# Fitting a minibinder around a tyrosine in a DUF6817 protein

A tyrosine sits on one helix of our target, a DUF6817 domain-containing protein from Nonomuraea, with several leucines close by. The starting design, a 70-residue minibinder, reaches this tyrosine with both of its helices and its C-terminal tail. All structures and binding outcomes here come from computation, and none has been measured.

Target sequence: MTNIDRNAVVQFLEERGTARIKLHHRSLLDHLVGTEQLLRSWGCPDDVAIAGLCHAVYGTDGLVAPLVELADRPKLSALIGDAAESAVHLYGCCDRKFVYPQLGNGAEVTWRDRFTGREWVVDAAELATFTLLTWANALEAAGAGTDGDWSAVSYLFLLTADLVGPQPKQAATEILGVDFAA

Starting binder: MSIDDLSDKEWNKLKFRVYSQHYLVKKFLRDIKSSGKTNYSAEEIEEAIEQQKYLEALMEKFGDPFPPII

Predicted starting complex, target first:
């Protein structure tokens, strides 16, 4: 079993300036660490938790600029392993205007890579990991007192609730007041 | 009272109520379609379809229902 060197991952993120990128009252690095900690608190495996720690490195659709270029994906994969890197890439390449409307329909989900335009059907395990990263990211920000559109986040959680276990749902109820018992 | 009088918190609660109702109607219609159940009249199903259309039109006035998150 390959152990990911967490200290090396944090150093890598620091070298890319994440401690100096501001998110309201804290740094991007604080947010990334908090996201990882939530995933660990839900019992997620190490590769999923490390994917949470790195979830923003390829940027996000319309919001966060990349810290790692796509040509450097092999360098990240060598640092965090193929499974964690694949989850980070799926998260960062997500064309959200294309993907998000498909959620909650009970149908297969087609991904669109916003960098390349490639489209493909994601499998259930990929979608479940993406959903865990999405929930942890949003709940970390909400729990830290960050301003946001938490009604829209809560809607996204309702649409994807079947893809996560009880611990993330409990956290969503505690932090945002989402009612899953409908 | 008008919508322009609502605080940000009141506005967010109203939006979430609309989102929650839309989710329930969407799930109801999806579950009928996938199960083939006939426990509900055609009128009840059509009323749910019209409610879905109404809620979607209202949600469009809220703007993009999917938040910018990191």
């Amino acid at each position: 079993m390959t152990n990911i060197d967490r200290n090396a991952v944090v150093q890598f993120l620091e070298e890319r300036g994440t401690a100096r990128i501001k998110l309201h009252h804290r740094s991007l690095l604080d947010h990334l660490v908090g996201t990882e900690q939530l995933l660990r608190s839900w019992g997620c495996p190490d590769d999923v938790a490390i994917a949470g720690l790195c979830h923003a490195v390829y940027g996000t659709d319309g919001l966060v600029a990349p810290l790692v270029e796509l040509a450097d994906r092999p360098k990240l994969s060598a640092l965090i392993g193929d499974a964690a890197e694949s989850a980070v890439h799926l998260y960062g390449c997500c064309d959200r205007k294309f993907v998000y409307p498909q959620l909650g329909n009970g149908a297969e989900v087609t991904w669109r890579d916003r960098f390349t335009g490639r489209e493909w059907v994601v499998d259930a395990a990929e979608l479940a990991t993406f959903t865990l990263l999405t929930w942890a990211n949003a709940l970390e920000a909400a729990g830290a007192g960050t301003d946001g559109d938490w009604s829209a986040v809560s809607y996204l959680f309702l649409l994807t609730a079947d893809l996560v276990g009880p611990q993330p749902k409990q956290a969503a109820t505690e932090i945002l007041g989402v009612d899953f018992a409908a | 009272m008008s919508i322009d009088d609502l605080s940000d918190k009141e506005w967010n609660k109203l939006k979430f109520r609309v989102y929650s109702q839309h989710y329930l109607v969407k799930k109801f219609l999806r579950d009928i379609k996938s199960s083939g159940k006939t426990n509900y009249s055609a009128e009840e199903i059509e009323e749910a379809i019209e409610q879905q259309k109404y809620l979607e039109a209202l949600m469009e006035k809220f703007g993009d229902p999917f938040p910018p998150i990191i």

The tyrosine is the target's Y155. Each trial mutates the template, meaning the best design so far, and is compared with it.

## M59→N/P65→R

What happens when two binder residues resting against the target's Y155, M59 in the second helix and P65 in the tail, both turn polar?

The modelled interface deteriorates, and the template stays. The variant cannot be placed on the target with confidence, so its contacts are unknown. Losing nonpolar cover for the tyrosine ring may be the cause, but neither mutation can be singled out.

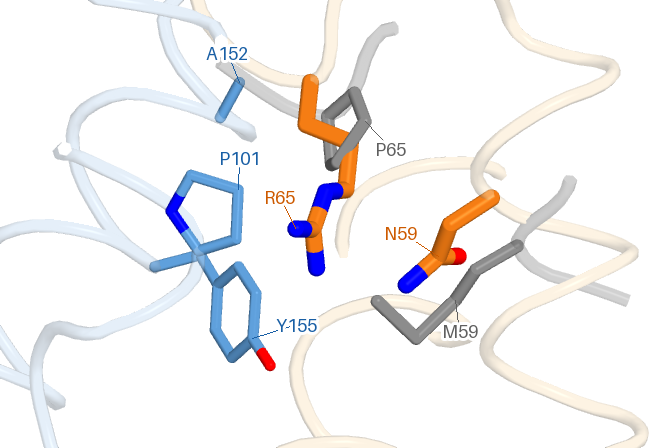
M59→N/P65→R near the target's P101, A152 and Y155, with old side chains in gray, new ones in orange and target residues in blue. The close-ups each come from a single predicted structure, whose polar contacts are dashed; the discussion ignores those that don't recur across predictions.

## Y23→V

The binder's Y23, in the first helix, lies against the target's L158 and L159. How does a much smaller valine do there?

The modelled interface improves, and V23 enters the template. Valine keeps both leucines and also reaches the target's Y155. Elsewhere, the binder's K15 meets target S151, and its K27 forms a salt bridge with target D162. A compact side chain probably lets the helix settle more snugly.

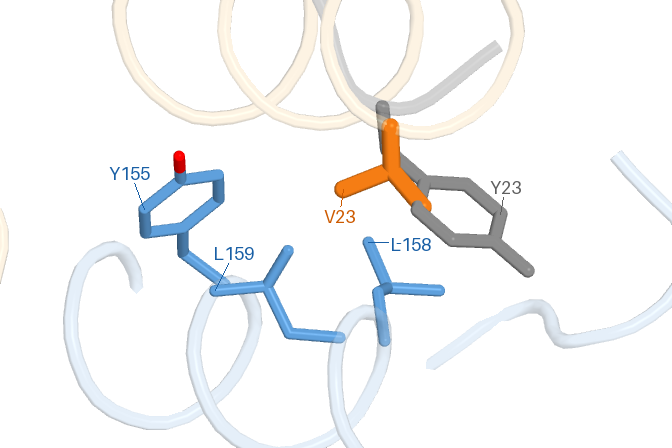
Y23→V beside the target's Y155, L158 and L159.

## V23→I

The binder's V23 now touches the target's Y155, L158 and L159. What does isoleucine, one carbon larger, make of that spot?

It is inferior by the score, so valine remains. Isoleucine touches the same three residues, and the contacts alone do not explain the difference. Space may simply be tight.

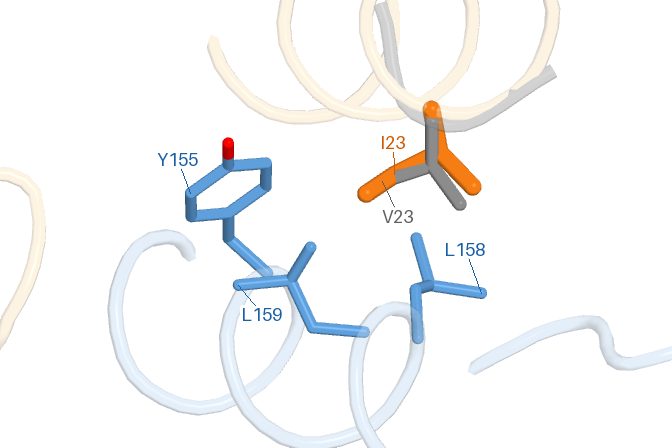
V23→I with the target's Y155, L158 and L159.

## F16→K/F66→W

In the binder's first helix, F16 leans on the target's S154 and L158, while F66 in the tail sits among target Y100, P101, Y155, L156 and L159. What comes of replacing both phenylalanines?

The pair is superior by the score, and both are carried forward. W66 keeps all five partners, K16 shifts to target S151, and the binder's H22 now presses against Y155. Tryptophan's broader ring plausibly fills the hydrophobic hollow better, although the lysine could also be responsible.

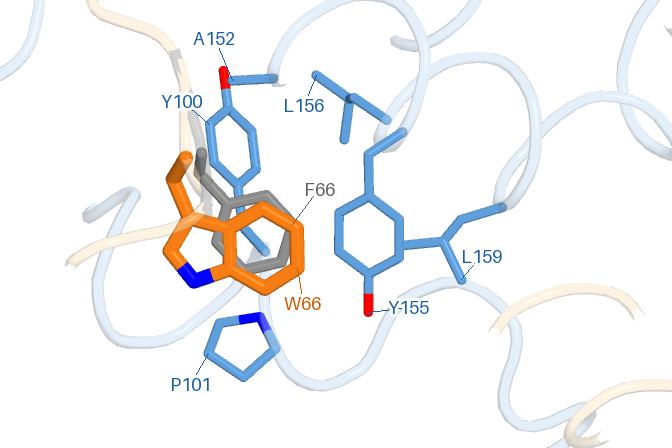
F66→W among the target's Y100, P101, A152, Y155, L156 and L159.

## R30→V/L58→I/P68→K

The binder's R30, in the first helix, hydrogen-bonds to the backbone of target G104, touches N105 and G106, and forms a salt bridge with D162. Its L58, in the second helix, has no lasting target contact, and its tail residue P68 grazes target L63 and D149. How does changing all three turn out?

The modelled interface improves, and the template takes all three. V30 touches only N105, I58 stays clear of the target, and K68 brushes L63. The binder also loses a hydrogen bond from its N12 backbone to target S151 and a salt bridge from its K15 to target D149. These contacts do not account for the gain, though exposed polar bonds often contribute little because water competes for them.

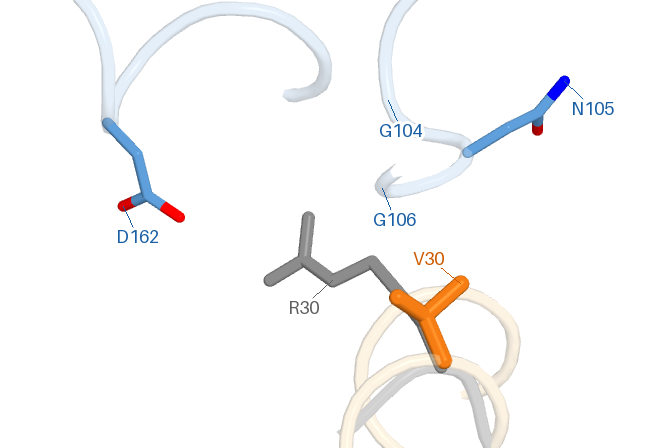
R30→V near the target's G104, N105, G106 and D162.

## N12→S/S20→Y/V23→Y

Along the binder's first helix, N12 skims the target's S151, S20 skims L158, and V23 contacts Y155, L158 and L159. What do a serine and two tyrosines bring?

This variant is inferior by the score and is set aside. S12 hydrogen-bonds to S151, and Y20 lies on target L158 and D179. Y23 touches L158 and target A182 but loses Y155 and L159, while the binder's K16 leaves S151. Bulk at position 23 is a plausible cause, though this trial does not isolate it.

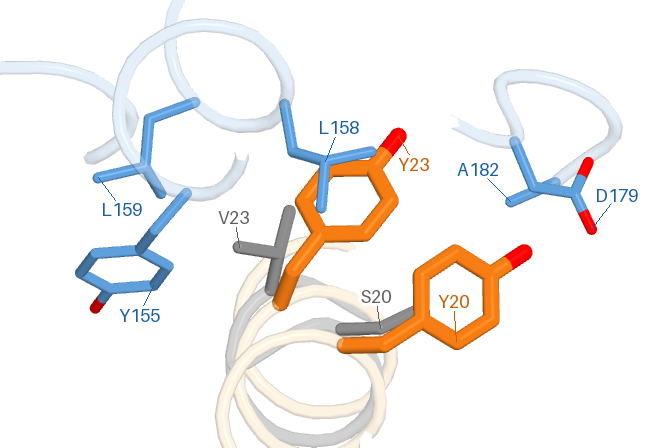
S20→Y/V23→Y with the target's Y155, L158, L159, D179 and A182.

## P67→M

In the binder's tail, P67 nestles against the target's Y100, A152, V153 and L156. How does a flexible methionine compare?

The modelled interface deteriorates sharply, and proline stays. M67 finds no stable contact with the target. The binder's K15 regains its salt bridge to target D149 and its Y19 reaches A152, without making up the loss. Proline probably both fits this recess and holds the tail in shape.

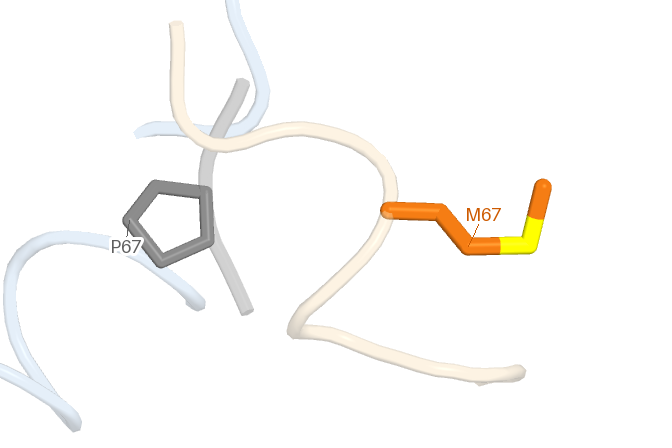
P67→M, with the old binder superimposed on the new pose and no target residue near enough to draw.

## S20→Y/V23→Y

What if the two tyrosines arrive with the binder's N12 left alone? Again they replace S20, at the edge of target L158, and V23, against target Y155, L158 and L159.

The modelled interface deteriorates, leaving the template as it is. Y20 touches L158 and target D179, Y23 keeps only L158, and the N12 backbone gains a hydrogen bond to target S151. The tyrosine pair is therefore unfavorable with or without the serine.

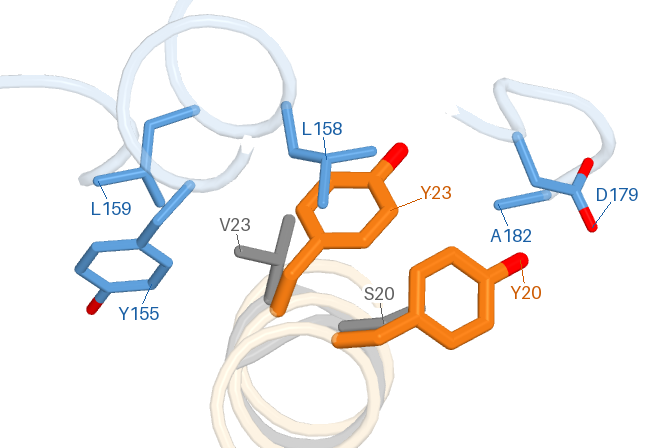
S20→Y/V23→Y near the target's Y155, L158, L159, D179 and A182.

## P65→A

The binder's P65 rests on the target's Y155. What changes when it alone becomes alanine?

Alanine is inferior by the score, so P65 is retained. A65 still touches Y155, which suggests that proline offers something more, perhaps a stiffer backbone just ahead of the binder's W66 and P67.

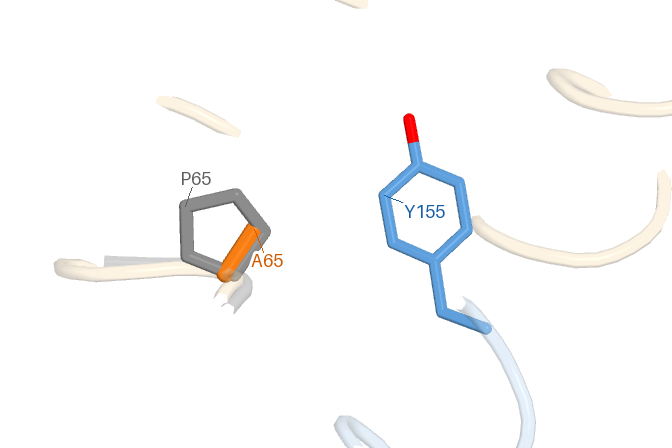
P65→A next to the target's Y155.

## V23→Y

How does tyrosine fare by itself in place of the binder's V23, which meets the target's Y155, L158 and L159?

The modelled interface deteriorates markedly, and V23 holds its place. Y23 touches both leucines but loses Y155, as in the starting design. Together with the isoleucine result, this suggests a space better suited to a small side chain. The contacts do not explain why the loss is milder when Y20 is present.

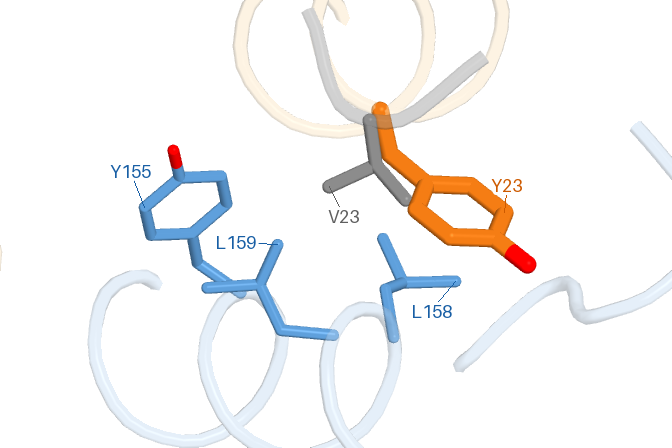
V23→Y against the target's Y155, L158 and L159.

## S34→A/N39→K

Neither the binder's S34, in the first helix, nor its N39, in the following loop, has a persistent target contact. Does changing them matter?

The modelled interface is essentially unchanged, and the template is kept. A34 and K39 also stay away from the target, which likely explains the lack of effect.

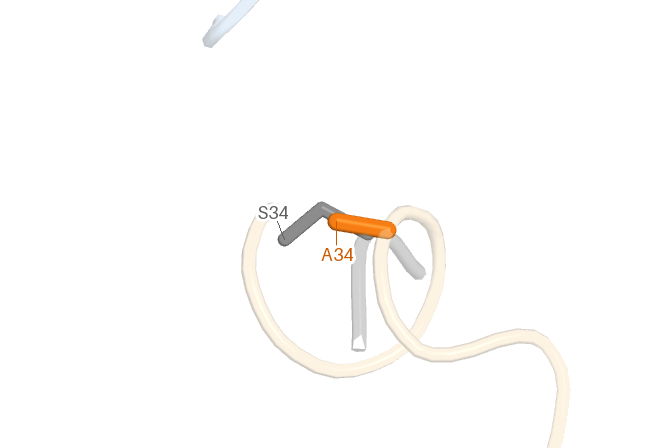
S34→A, with no target residue close enough to appear.

## N12→I/Y19→R/I70→V

In the first helix, the binder's N12 grazes target S151, and its Y19 lies on S151 and Y155. Its terminal I70 tucks against the target's L23, H31 and V64, with backbone hydrogen bonds to T60, Y91 and R96. What follows from mutating all three?

The combination is inferior by the score and is dropped. I12 has no regular contact, while R19 hydrogen-bonds to S151 and still touches Y155. V70 loses the target's L23 and the bond to T60. A less well filled terminal pocket could be the reason, as could the missing aromatic ring at position 19.

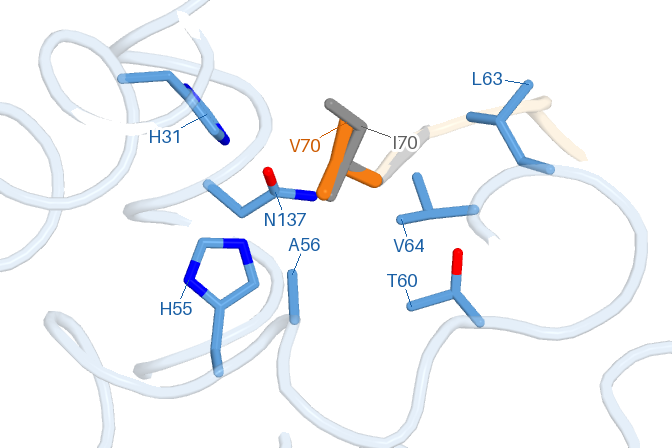
I70→V among the target's H31, H55, A56, T60, L63, V64 and N137.

## N12→S/S20→Y

The binder's N12 and S20 only brush the target's S151 and L158, respectively. What do serine and tyrosine do here when V23 stays?

The variant is about level by the score and is not adopted. S12 barely reaches S151, and Y20 lies on L158 and target D179 to no evident benefit. This points to Y23 as the problem in the earlier combinations.

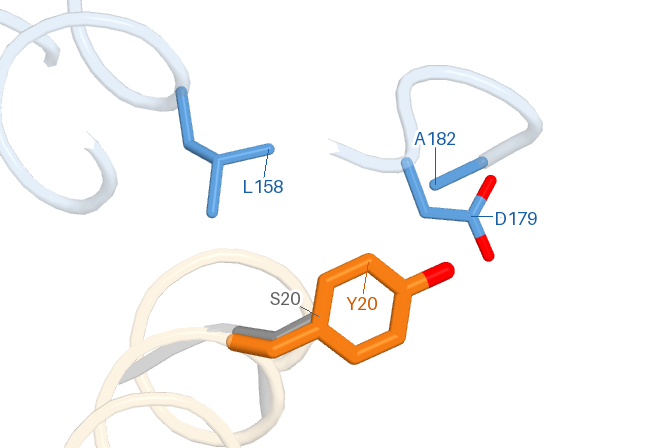
S20→Y beside the target's L158, D179 and A182.

## H22→K/V30→A/P65→T

The binder's H22, in the first helix, both touches and hydrogen-bonds to the target's Y155. Its V30 contacts target N105, and its P65 contacts Y155. How do lysine, alanine and threonine perform?

The modelled interface deteriorates steeply, and none is kept. All three still touch their partners, and the binder's K26 gains a hydrogen bond to the backbone of target P101, but K22 makes no hydrogen bond to Y155. That loss and the removal of proline are both plausible contributors.

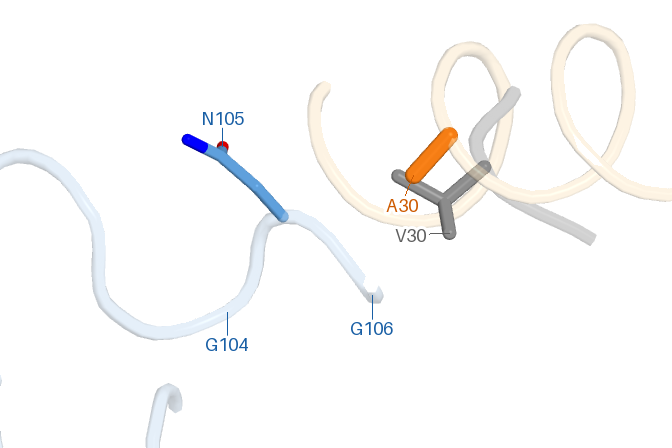
V30→A near the target's G104, N105 and G106.

## K15→H/H22→R/L24→A

On the first helix, the binder's K15 touches target S151, its H22 hydrogen-bonds to and rests on Y155, and its L24 touches A182. What is the effect of replacing them together?

The result is far inferior by the score, and the template stands. No reliable binding pose emerges, so there are no new contacts to read. H22 is replaced in both this trial and the previous one, which hints at its importance without proving it.

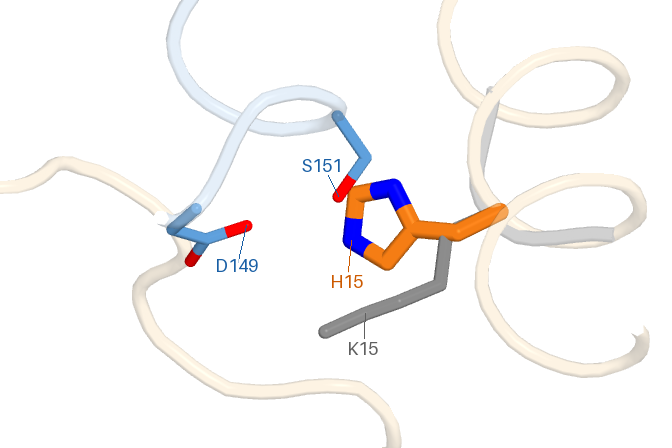
K15→H near the target's D149 and S151, with the variant superimposed on the earlier design's pose.

## K27→R/M59→F/I69→T

The binder's K27 hydrogen-bonds to the backbone of target L158 and forms a salt bridge with D162. Its M59 touches target Y155, and the backbone of its I69, in the tail, hydrogen-bonds to target R96. How do three substitutions here play out?

The modelled interface deteriorates greatly, so all are discarded. R27 keeps the backbone bond but loses D162, and F59 still touches Y155. T69 keeps R96 and adds a hydrogen bond to target N137, while the binder's K15 pairs with target D149. The lost salt bridge or a crowded phenylalanine might be responsible, but the effects cannot be separated.

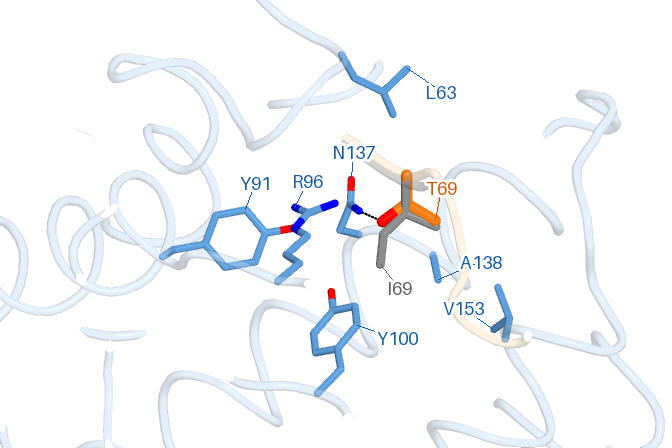
I69→T with the target's L63, Y91, R96, Y100, N137, A138 and V153.

## N12→S

The binder's N12 makes only glancing contact with the target's S151. What does serine do on its own?

The modelled interface holds roughly steady, and N12 stays. S12 is just as loosely engaged, consistent with a position at the fringe of the site.

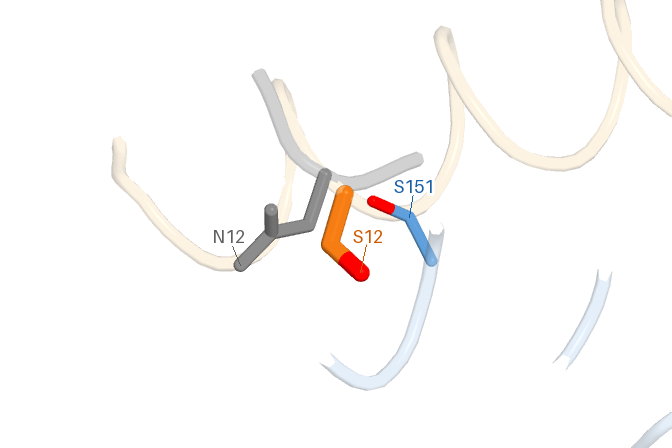
N12→S near the target's S151.

## The resulting design

The best design carries F16→K/Y23→V/R30→V/L58→I/F66→W/P68→K. It is far superior to the start by the score, and its interface is predicted with confidence.

Final binder: MSIDDLSDKEWNKLKKRVYSQHVLVKKFLVDIKSSGKTNYSAEEIEEAIEQQKYLEAIMEKFGDPWPKII

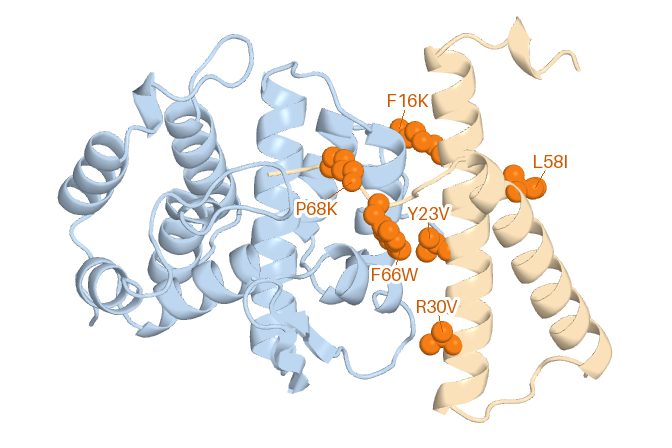
The whole final complex, with the target in pale blue, the binder in pale orange and side chains that differ from the start as orange spheres.

## What this target wants

The predictions favor a binder that surrounds the target's Y155, here with Y19, H22, V23, M59, P65 and W66. Position 23 does best with a small hydrophobic side chain against the target's Y155, L158 and L159, valine beating both isoleucine and tyrosine. Histidine at 22 supplies a hydrogen bond to Y155, and lysine at 27 pairs with target D162. Both seem worth keeping, although neither is tested alone.

In the tail, the predictions favor prolines at 65 and 67 flanking a large aromatic residue, which fills the hollow lined by the target's Y100, P101, L156 and L159. Tryptophan is the best design's choice, though it arrives together with K16. The binder's I70 occupies a second pocket at the target's L23, H31 and V64, with its backbone bonded to T60, Y91 and R96.

Binder positions 12, 20, 34 and 39 appear tolerant of the serine, tyrosine, alanine and lysine tried there, respectively. The predictions argue against enlarging position 23, replacing the prolines at 65 or 67, or trading close packing around the target's Y155 for extra polar bonds at the rim.